# Nanobody replacements against a Hyphomicrobiales phage tail protein

The site on this Hyphomicrobiales phage tail protein posed a problem of mixed chemistry. Its strands and loops set hydrophobic side chains among charged and polar groups, which are costly to bury without a partner. The binder was a 126-residue nanobody.

Target sequence: MDRLIYGANWYCDETKQWQRVDETTLPVLEREMVQYVMGGGYFGLDLPAEIRPLSCEQTVNGEYEDLRVHFGRDPGDWTTLRYFQKLINVFPASSNGDVNPTTPTPARALGRVVFLKGLLTSYTPGAVKGLKASAATRLRWQSIVLYHDIVDGRTIHKFDAQNNILIIDGQNYTAEHNRLLAI

Starting nanobody: QVQLVESGGGLVQPGGSLRLSCAASGFPTNPYYYYAMGWFRQAPGQGLEAVAAIDNLFGLKYYADSVKGRFTISRDNSKNTLYLQMNSLRAEDTAVYYCAASHFFDRDLGFDMEYWGQGTLVTVSS

Computed backbone of the complex, before any changes:
């Protein structure tokens, strides 16, 4: 099923940023990889280890001091980011087989919510040429201590460094990991 | 099968207060399951108006401009119950109030509510 982003919005703490945002780049999800070689073997295998630190980036269409004040905060004084996506099926299968509908069949939209806590570690003002700005302001958020990705009500991922919680597809892998170690 | 049941509607004089409740059942019990609940209203001859909403995980709230400062939305997670405290009521607040729920709620992206209660009538009249 093909899905496109129909709309998006984000919040910095409680302040809506809808009209300011040009682009949001959500965190890249990566794991450290470690090589494992069975004793005496000629064949190596890369196995995943810890999840790499997360970061995200945004560009905004101007200079906003209420965003800039988030720069320079120390760990513990986190900024909360909330990102909302509305996903829509581009080619919804007609449940009635209608090829040329006189009344559009409503496409079912899915909501995605991404919740982040972190620090603003880079604030790059847009370049100014003469009397006008020529580039968007860029923000980079790092030290992400909470990443919570939800689709259609289901938690896909929750990475909580402060509480040592790992949830994948609604299941608590921290509890599963601890249970397996107690064997 | 989510079910939403409203209560607390009635007749109240202008300037008065009223508290609506919405009991929710049938949501998954997984503590990481996300949903938003809200109140919508429909006055006679008018379309639906979103009044207020709150999510269950992040404390994100929405209020329509017409009710900001007068209405307070809240949620009791232990009872799975949504509340709307309505103060300083005006005649234009007269409407049927509906509880609704969705896995997505944002004022600017849309109000795609999946589950609806049957409504409770609020009448503000001398």
């Amino acid at each position: 099923m093909d899905r496109l982003i129909y709309g998006a919005n984000w919040y910095c703490d409680e302040t809506k940023q809808w009209q300011r945002v040009d682009e949001t780049t959500l965190p890249v999800l990566e794991r450290e990889m470690v090589q494992y070689v069975m004793g005496g073997g000629y064949f190596g295998l890369d196995l995943p280890a810890e999840i790499r630190p997360l970061s995200c980036e945004q560009t905004v269409n101007g200079e906003y001091e209420d965003l800039r004040v988030h720069f320079g905060r120390d760990p513990g004084d986190w900024t909360t980011l909330r990102y909302f996506q509305k996903l829509i099926n581009v080619f919804p299968a007609s449940s009635n087989g209608d090829v040329n509908p006189t009344t559009p069949t409503p496409a079912r939209a899915l909501g995605r919510v991404v919740f982040l806590k972190g620090l603003l570690t880079s604030y790059t003002p847009g370049a100014v040429k003469g009397l006008k700005a020529s580039a968007a302001t860029r923000l980079r958020w790092q030290s992400i201590v909470l990443y919570h990705d939800i689709v259609d009500g289901r938690t896909i991922h929750k990475f909580d460094a402060q509480n040592n919680i790992l949830i994948i597809d609604g299941q608590n892998y921290t509890a599963e990991h601890n249970r397996l170690l107690a064997i | 099968q989510v079910q939403l049941v409203e209560s607390g509607g009635g007749l109240v004089q202008p300037g008065g207060s009223l508290r609506l409740s919405c009991a929710a059942s049938g949501f998954p019990t997984n503590p990481y399951y996300y949903y938003a609940m809200g109140w919508f209203r429909q006055a006679p001859g008018q379309g639906l108006e979103a009044v207020a909403a709150i999510d269950n995980l992040f404390g994100l709230k929405y209020y329509a401009d017409s009710v900001k400062g007068r209405f307070t939305i809240s949620r009791d997670n232990s009872k799975n119950t949504l509340y709307l405290q309505m103060n300083s009521l005006r005649a234009e607040d007269t409407a049927v109030y509906y509880c609704a729920a969705s896995h997505f709620f944002d004022r600017d992206l849309g109000f795609d509510m999946e589950y609806w209660g049957q409504g409770t009538l609020v009448t503000v009249s001398s």

Every structure and every effect on binding described here came from computation, not experiment. Each round was compared with the working design, the best variant up to that point. Residues are numbered sequentially along each chain, not by an antibody scheme.

## Round 1: Y34F+R107L

Taken together, Y34F+R107L appeared neutral for predicted binding and were not kept. In CDR1, phenylalanine preserved tyrosine's packing on target V113, I150 and G153 and its backbone hydrogen bond with G153. In CDR3, leucine removed a positive charge near target K16 but found no steady partner, and binder D108 stopped packing on K16.

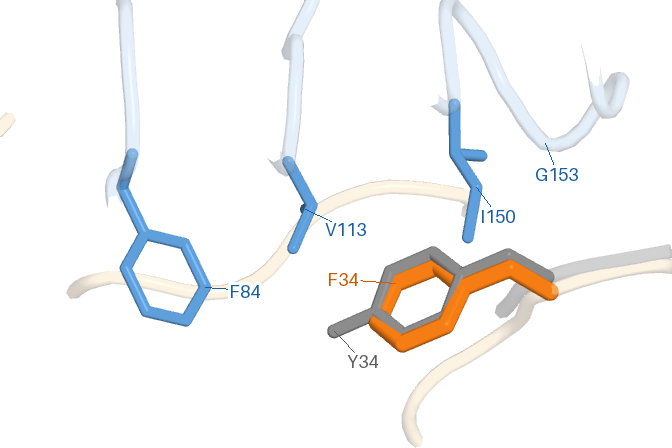
Y34F beside target F84, V113, I150 and G153, with the old side chain gray, the new one orange and target residues blue. Throughout, dashed lines are the polar contacts of just the one model drawn; the text counts only contacts that most of the models share.

## Round 2: L60Y

Under L60Y, predicted affinity held steady, and the starting design stayed. At this CDR2 position leucine had only grazed target F84, and tyrosine merely brushed target Y11.

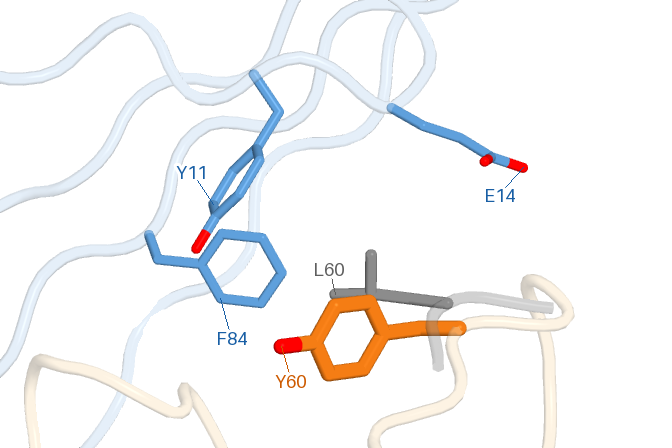
L60Y with target Y11, E14 and F84.

## Round 3: Y34S

Y34S was classed as strongly affinity-reducing in the prediction and was dropped. Tyrosine had covered target V113, I150 and G153. The serine variant could not be placed reliably, so lost hydrophobic packing was only a likely explanation.

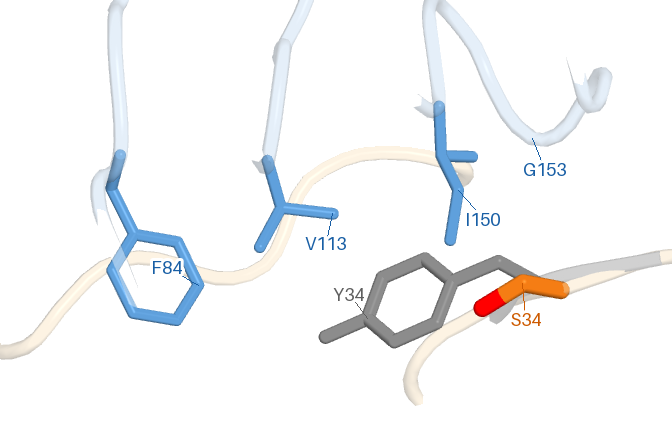
Y34S with target F84, V113, I150 and G153.

## Round 4: F58Y+H103R

As a pair, F58Y+H103R appeared to favor predicted binding greatly, and both entered the working design. In CDR2, tyrosine still packed on target F115 and H148, traded I150 for L146, and added a hydrogen bond to H148. In CDR3, histidine had rested against target D152 and G153, whereas arginine left G153 and formed a salt bridge with D152.

Binder Y34 also reached target F115, while several CDR3 contacts shifted. Both new polar interactions plausibly helped, but this round could not divide the credit.

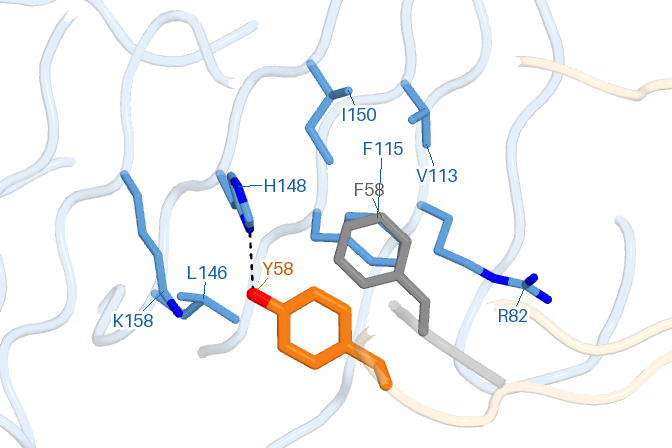
F58Y among target residues including F115, L146, H148 and I150.

## Round 5: D106W

With D106W, modelled affinity went down, so aspartate stayed. It had hydrogen-bonded from CDR3 to target N9, while tryptophan held no lasting contact. Binder L109 also lost its packing on target G7 and its backbone hydrogen bond to target K86, suggesting that the bulky ring disturbed the loop.

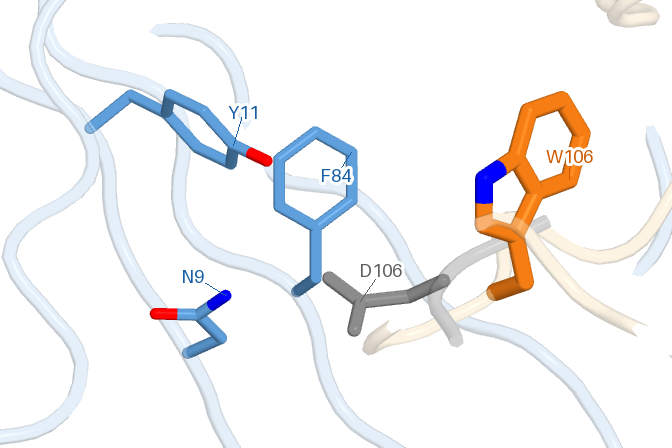
D106W with target N9, Y11 and F84.

## Round 6: L60Y

L60Y was now classed as affinity-enhancing in the prediction and was carried forward. In this background leucine already lay against target R82 and F115. Tyrosine kept both and extended to target T80, packing on it and forming a hydrogen bond. The contrast with round 2 suggested that F58Y+H103R had settled CDR2 where the longer side chain could find a partner.

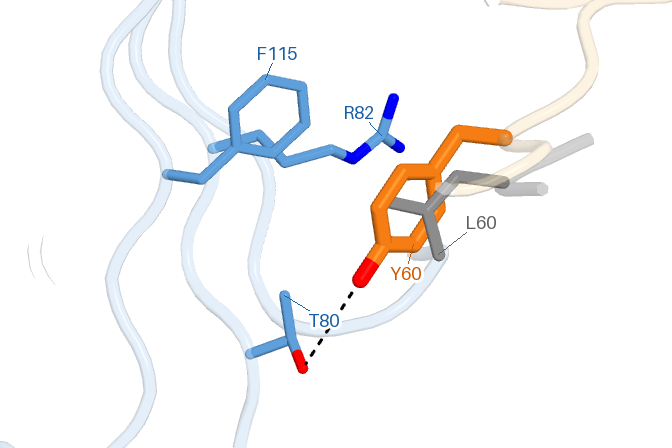
L60Y with target T80, R82 and F115.

## Round 7: Y58F

Taken on its own, Y58F appeared to disfavor predicted binding and was not kept. Phenylalanine still packed on target F115 and H148, now with V113 and I150, but could not hydrogen-bond to H148. Binder Y60 also lost target T80, and binder Y34 lost target F115. This reversal isolated the Y58 hydroxyl, which seemed to support neighboring contacts as well as its own.

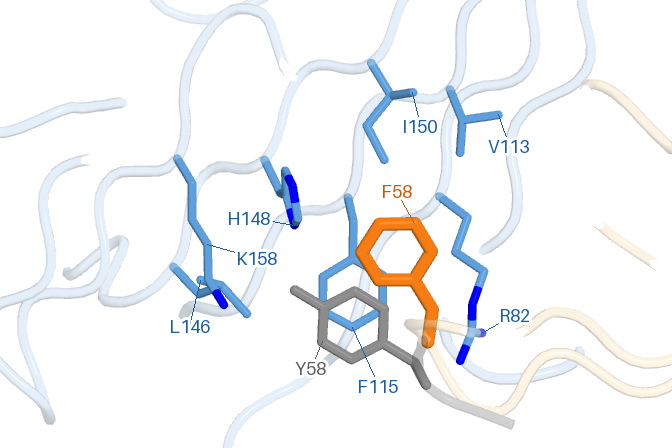
Y58F among target residues including V113, F115, L146, H148 and I150.

## Round 8: F111W

Under F111W, computed affinity stayed about level, and phenylalanine remained. Neither ring at this CDR3 position touched the target consistently. A new hydrogen bond between binder D108 and target W18 brought no evident benefit.

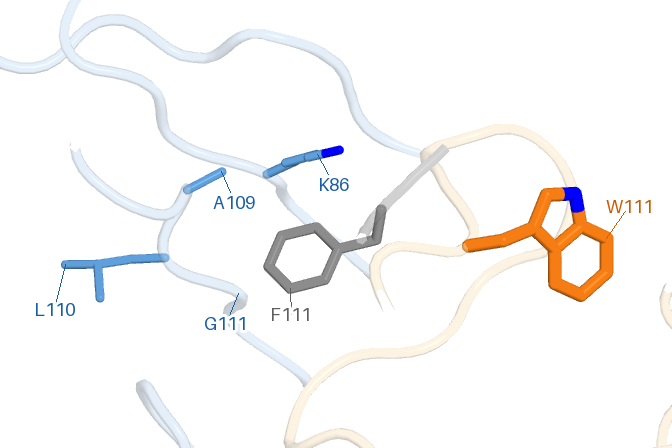
F111W with target K86, A109, L110 and G111.

## Round 9: Y34V

The prediction classed Y34V as strongly affinity-reducing, and it was discarded. Valine retained the backbone hydrogen bond with target G153 and the contact with I150, but no longer packed on target V113, F115 or G153. Binder Y32 gained contacts with target G170 and N172 without making up the loss. A short, branched side chain apparently could not span the patch that the ring had covered.

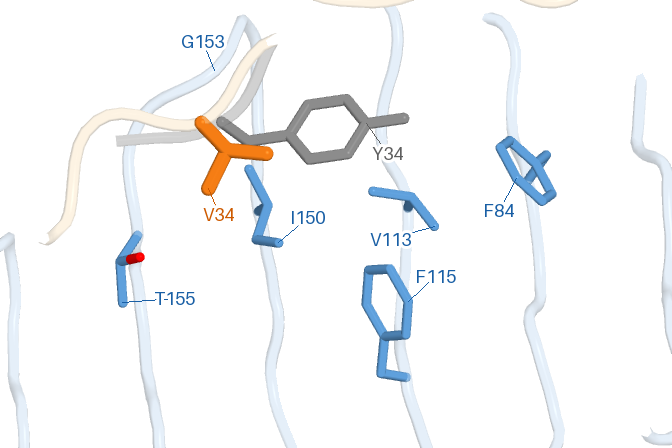
Y34V among target residues including V113, F115, I150 and G153.

## Round 10: D55L

By itself, D55L appeared to weaken predicted binding, so aspartate stayed. Leucine packed on target F115, which this CDR2 aspartate had scarcely reached, but binder Y60 lost its hydrogen bond to target T80. The added hydrophobic contact may have come at the expense of the loop's alignment.

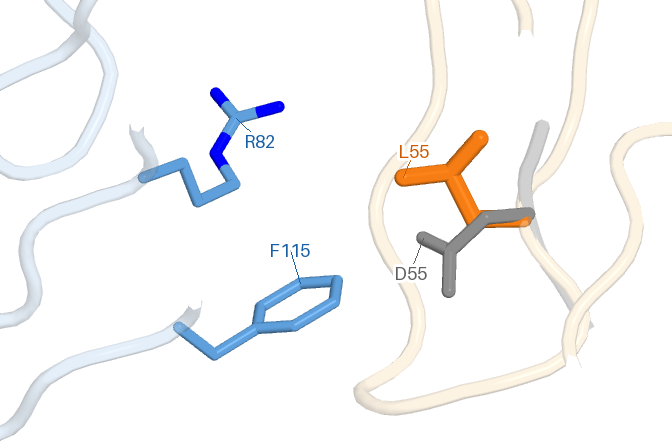
D55L with target R82 and F115.

## Round 11: Y34W

With Y34W, expected affinity held steady, and tyrosine was retained. Tryptophan gave up packing on target G153 but kept the backbone hydrogen bond to it and still covered target V113, F115 and I150. A different aromatic ring seemed able to do the same job.

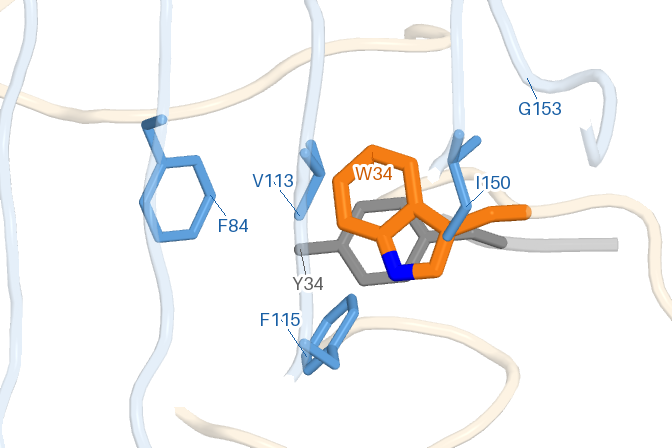
Y34W with target F84, V113, F115, I150 and G153.

## Round 12: Y33L+D108W

Y33L+D108W was classed as affinity-neutral in the model and was not adopted. In CDR1, position 33 moved its packing from target G153 to R154. In CDR3, tryptophan still leaned on target K16 but lost aspartate's salt bridge to it, along with the hydrogen bond to target N9 and packing on W18. Binder E114 gained a salt bridge with target R108, so gains and losses may have cancelled.

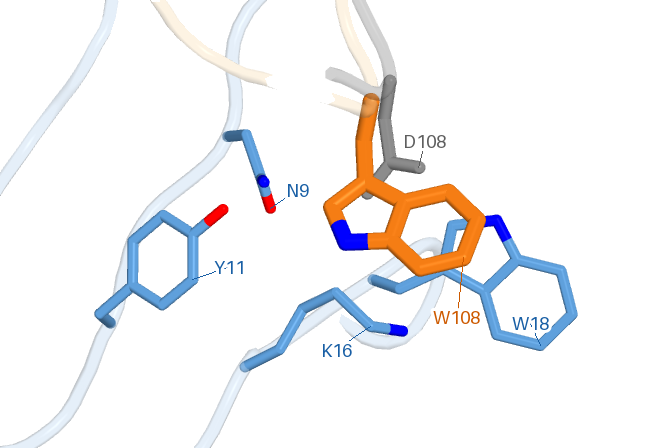
D108W with target N9, Y11, K16 and W18.

## Round 13: Y32L

Taken alone, Y32L appeared neutral for predicted binding, leaving the working design unchanged. This CDR1 residue lost target K158 but kept its packing on target I167 and its backbone hydrogen bond to T155. Those remaining contacts apparently needed no ring.

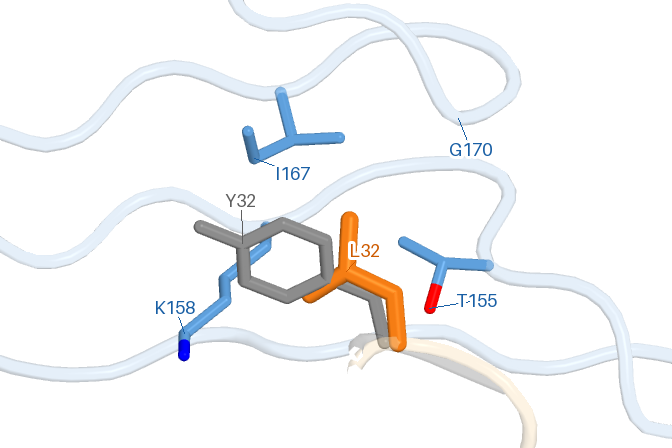
Y32L with target T155, K158, I167 and G170.

## Round 14: N30H

Under N30H, modelled affinity hardly moved, and asparagine stayed. It had only skimmed target G170, and histidine made no persistent contact, so this CDR1 position seemed to have little to lose.

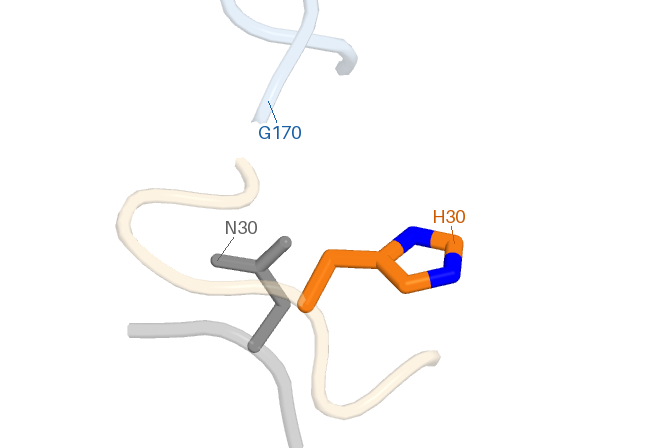
N30H with target G170.

## Round 15: Y60E

Y60E was classed as affinity-reducing in the prediction and was set aside. Glutamate kept the packing on target R82 and added a salt bridge to it, but gave up target T80 and F115. The charge pair was apparently worth less than tyrosine's broad packing and hydrogen bond.

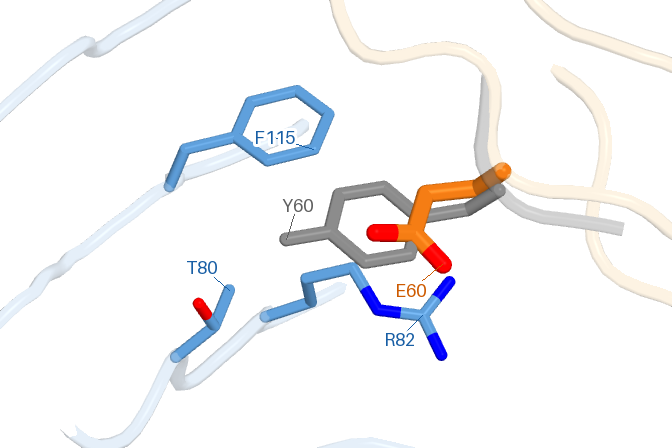
Y60E with target T80, R82 and F115.

## Round 16: A36V

On its own, A36V appeared to favor predicted binding and joined the working design. Neither residue at this CDR1 position made steady contact with the target. Elsewhere, binder Y32 exchanged packing on target K158 for a hydrogen bond to N172, binder L109 gained packing on target Q85 and K86, and binder F104 lost target Q85 and V113. These mixed changes did not clearly explain the gain, though an indirect effect on loop shape was possible.

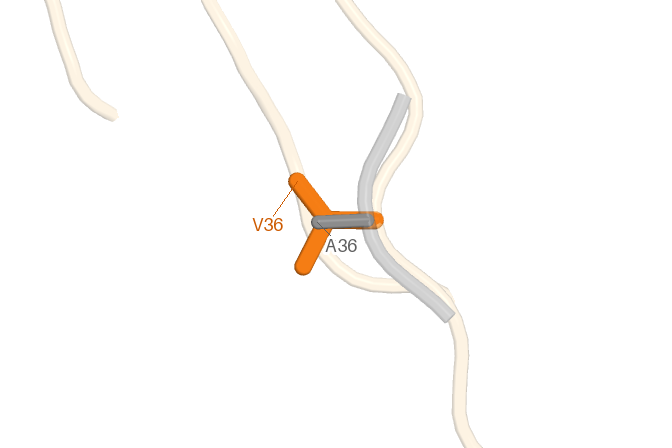
A36V, with no target residue close enough to be drawn.

## F58Y+H103R+L60Y+A36V

The best design overall carried these four replacements. Its predicted binding was far better than that of the starting nanobody, and its interface was modelled with confidence.

Final nanobody: QVQLVESGGGLVQPGGSLRLSCAASGFPTNPYYYYVMGWFRQAPGQGLEAVAAIDNLYGYKYYADSVKGRFTISRDNSKNTLYLQMNSLRAEDTAVYYCAASRFFDRDLGFDMEYWGQGTLVTVSS

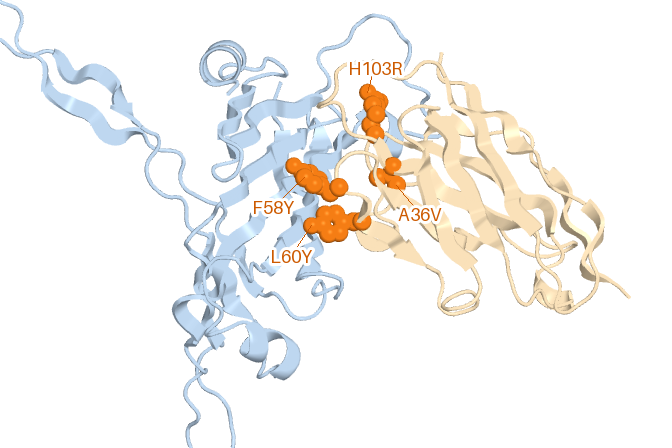
The whole final complex, with the target pale blue, the binder pale orange and the side chains of F58Y+H103R+L60Y+A36V as orange spheres.

## What the target wanted from a binder

The predictions favored an aromatic ring at binder position 34, over target V113, F115 and I150. They favored tyrosines at 58 and 60, which combined packing around target F115 with hydrogen bonds to H148 and T80, although Y60 helped only after F58Y+H103R. Valine was preferred to alanine at 36. Arginine at 103 complemented target D152 but was never tested alone.

In CDR3, aspartate at 106 suited target N9. Binder F104 and L109 packed around target F84, but neither was varied. Binder positions 30, 32 and 111 tolerated the replacements tried, as did 33, 107 and 108 within pairs.

The predictions argued against small side chains at binder position 34, tryptophan at 106, leucine at 55, glutamate at 60 and removal of the hydroxyl at 58. Around target F115, they favored keeping ring packing and hydrogen bonds together over trading either for another hydrophobic contact or a salt bridge.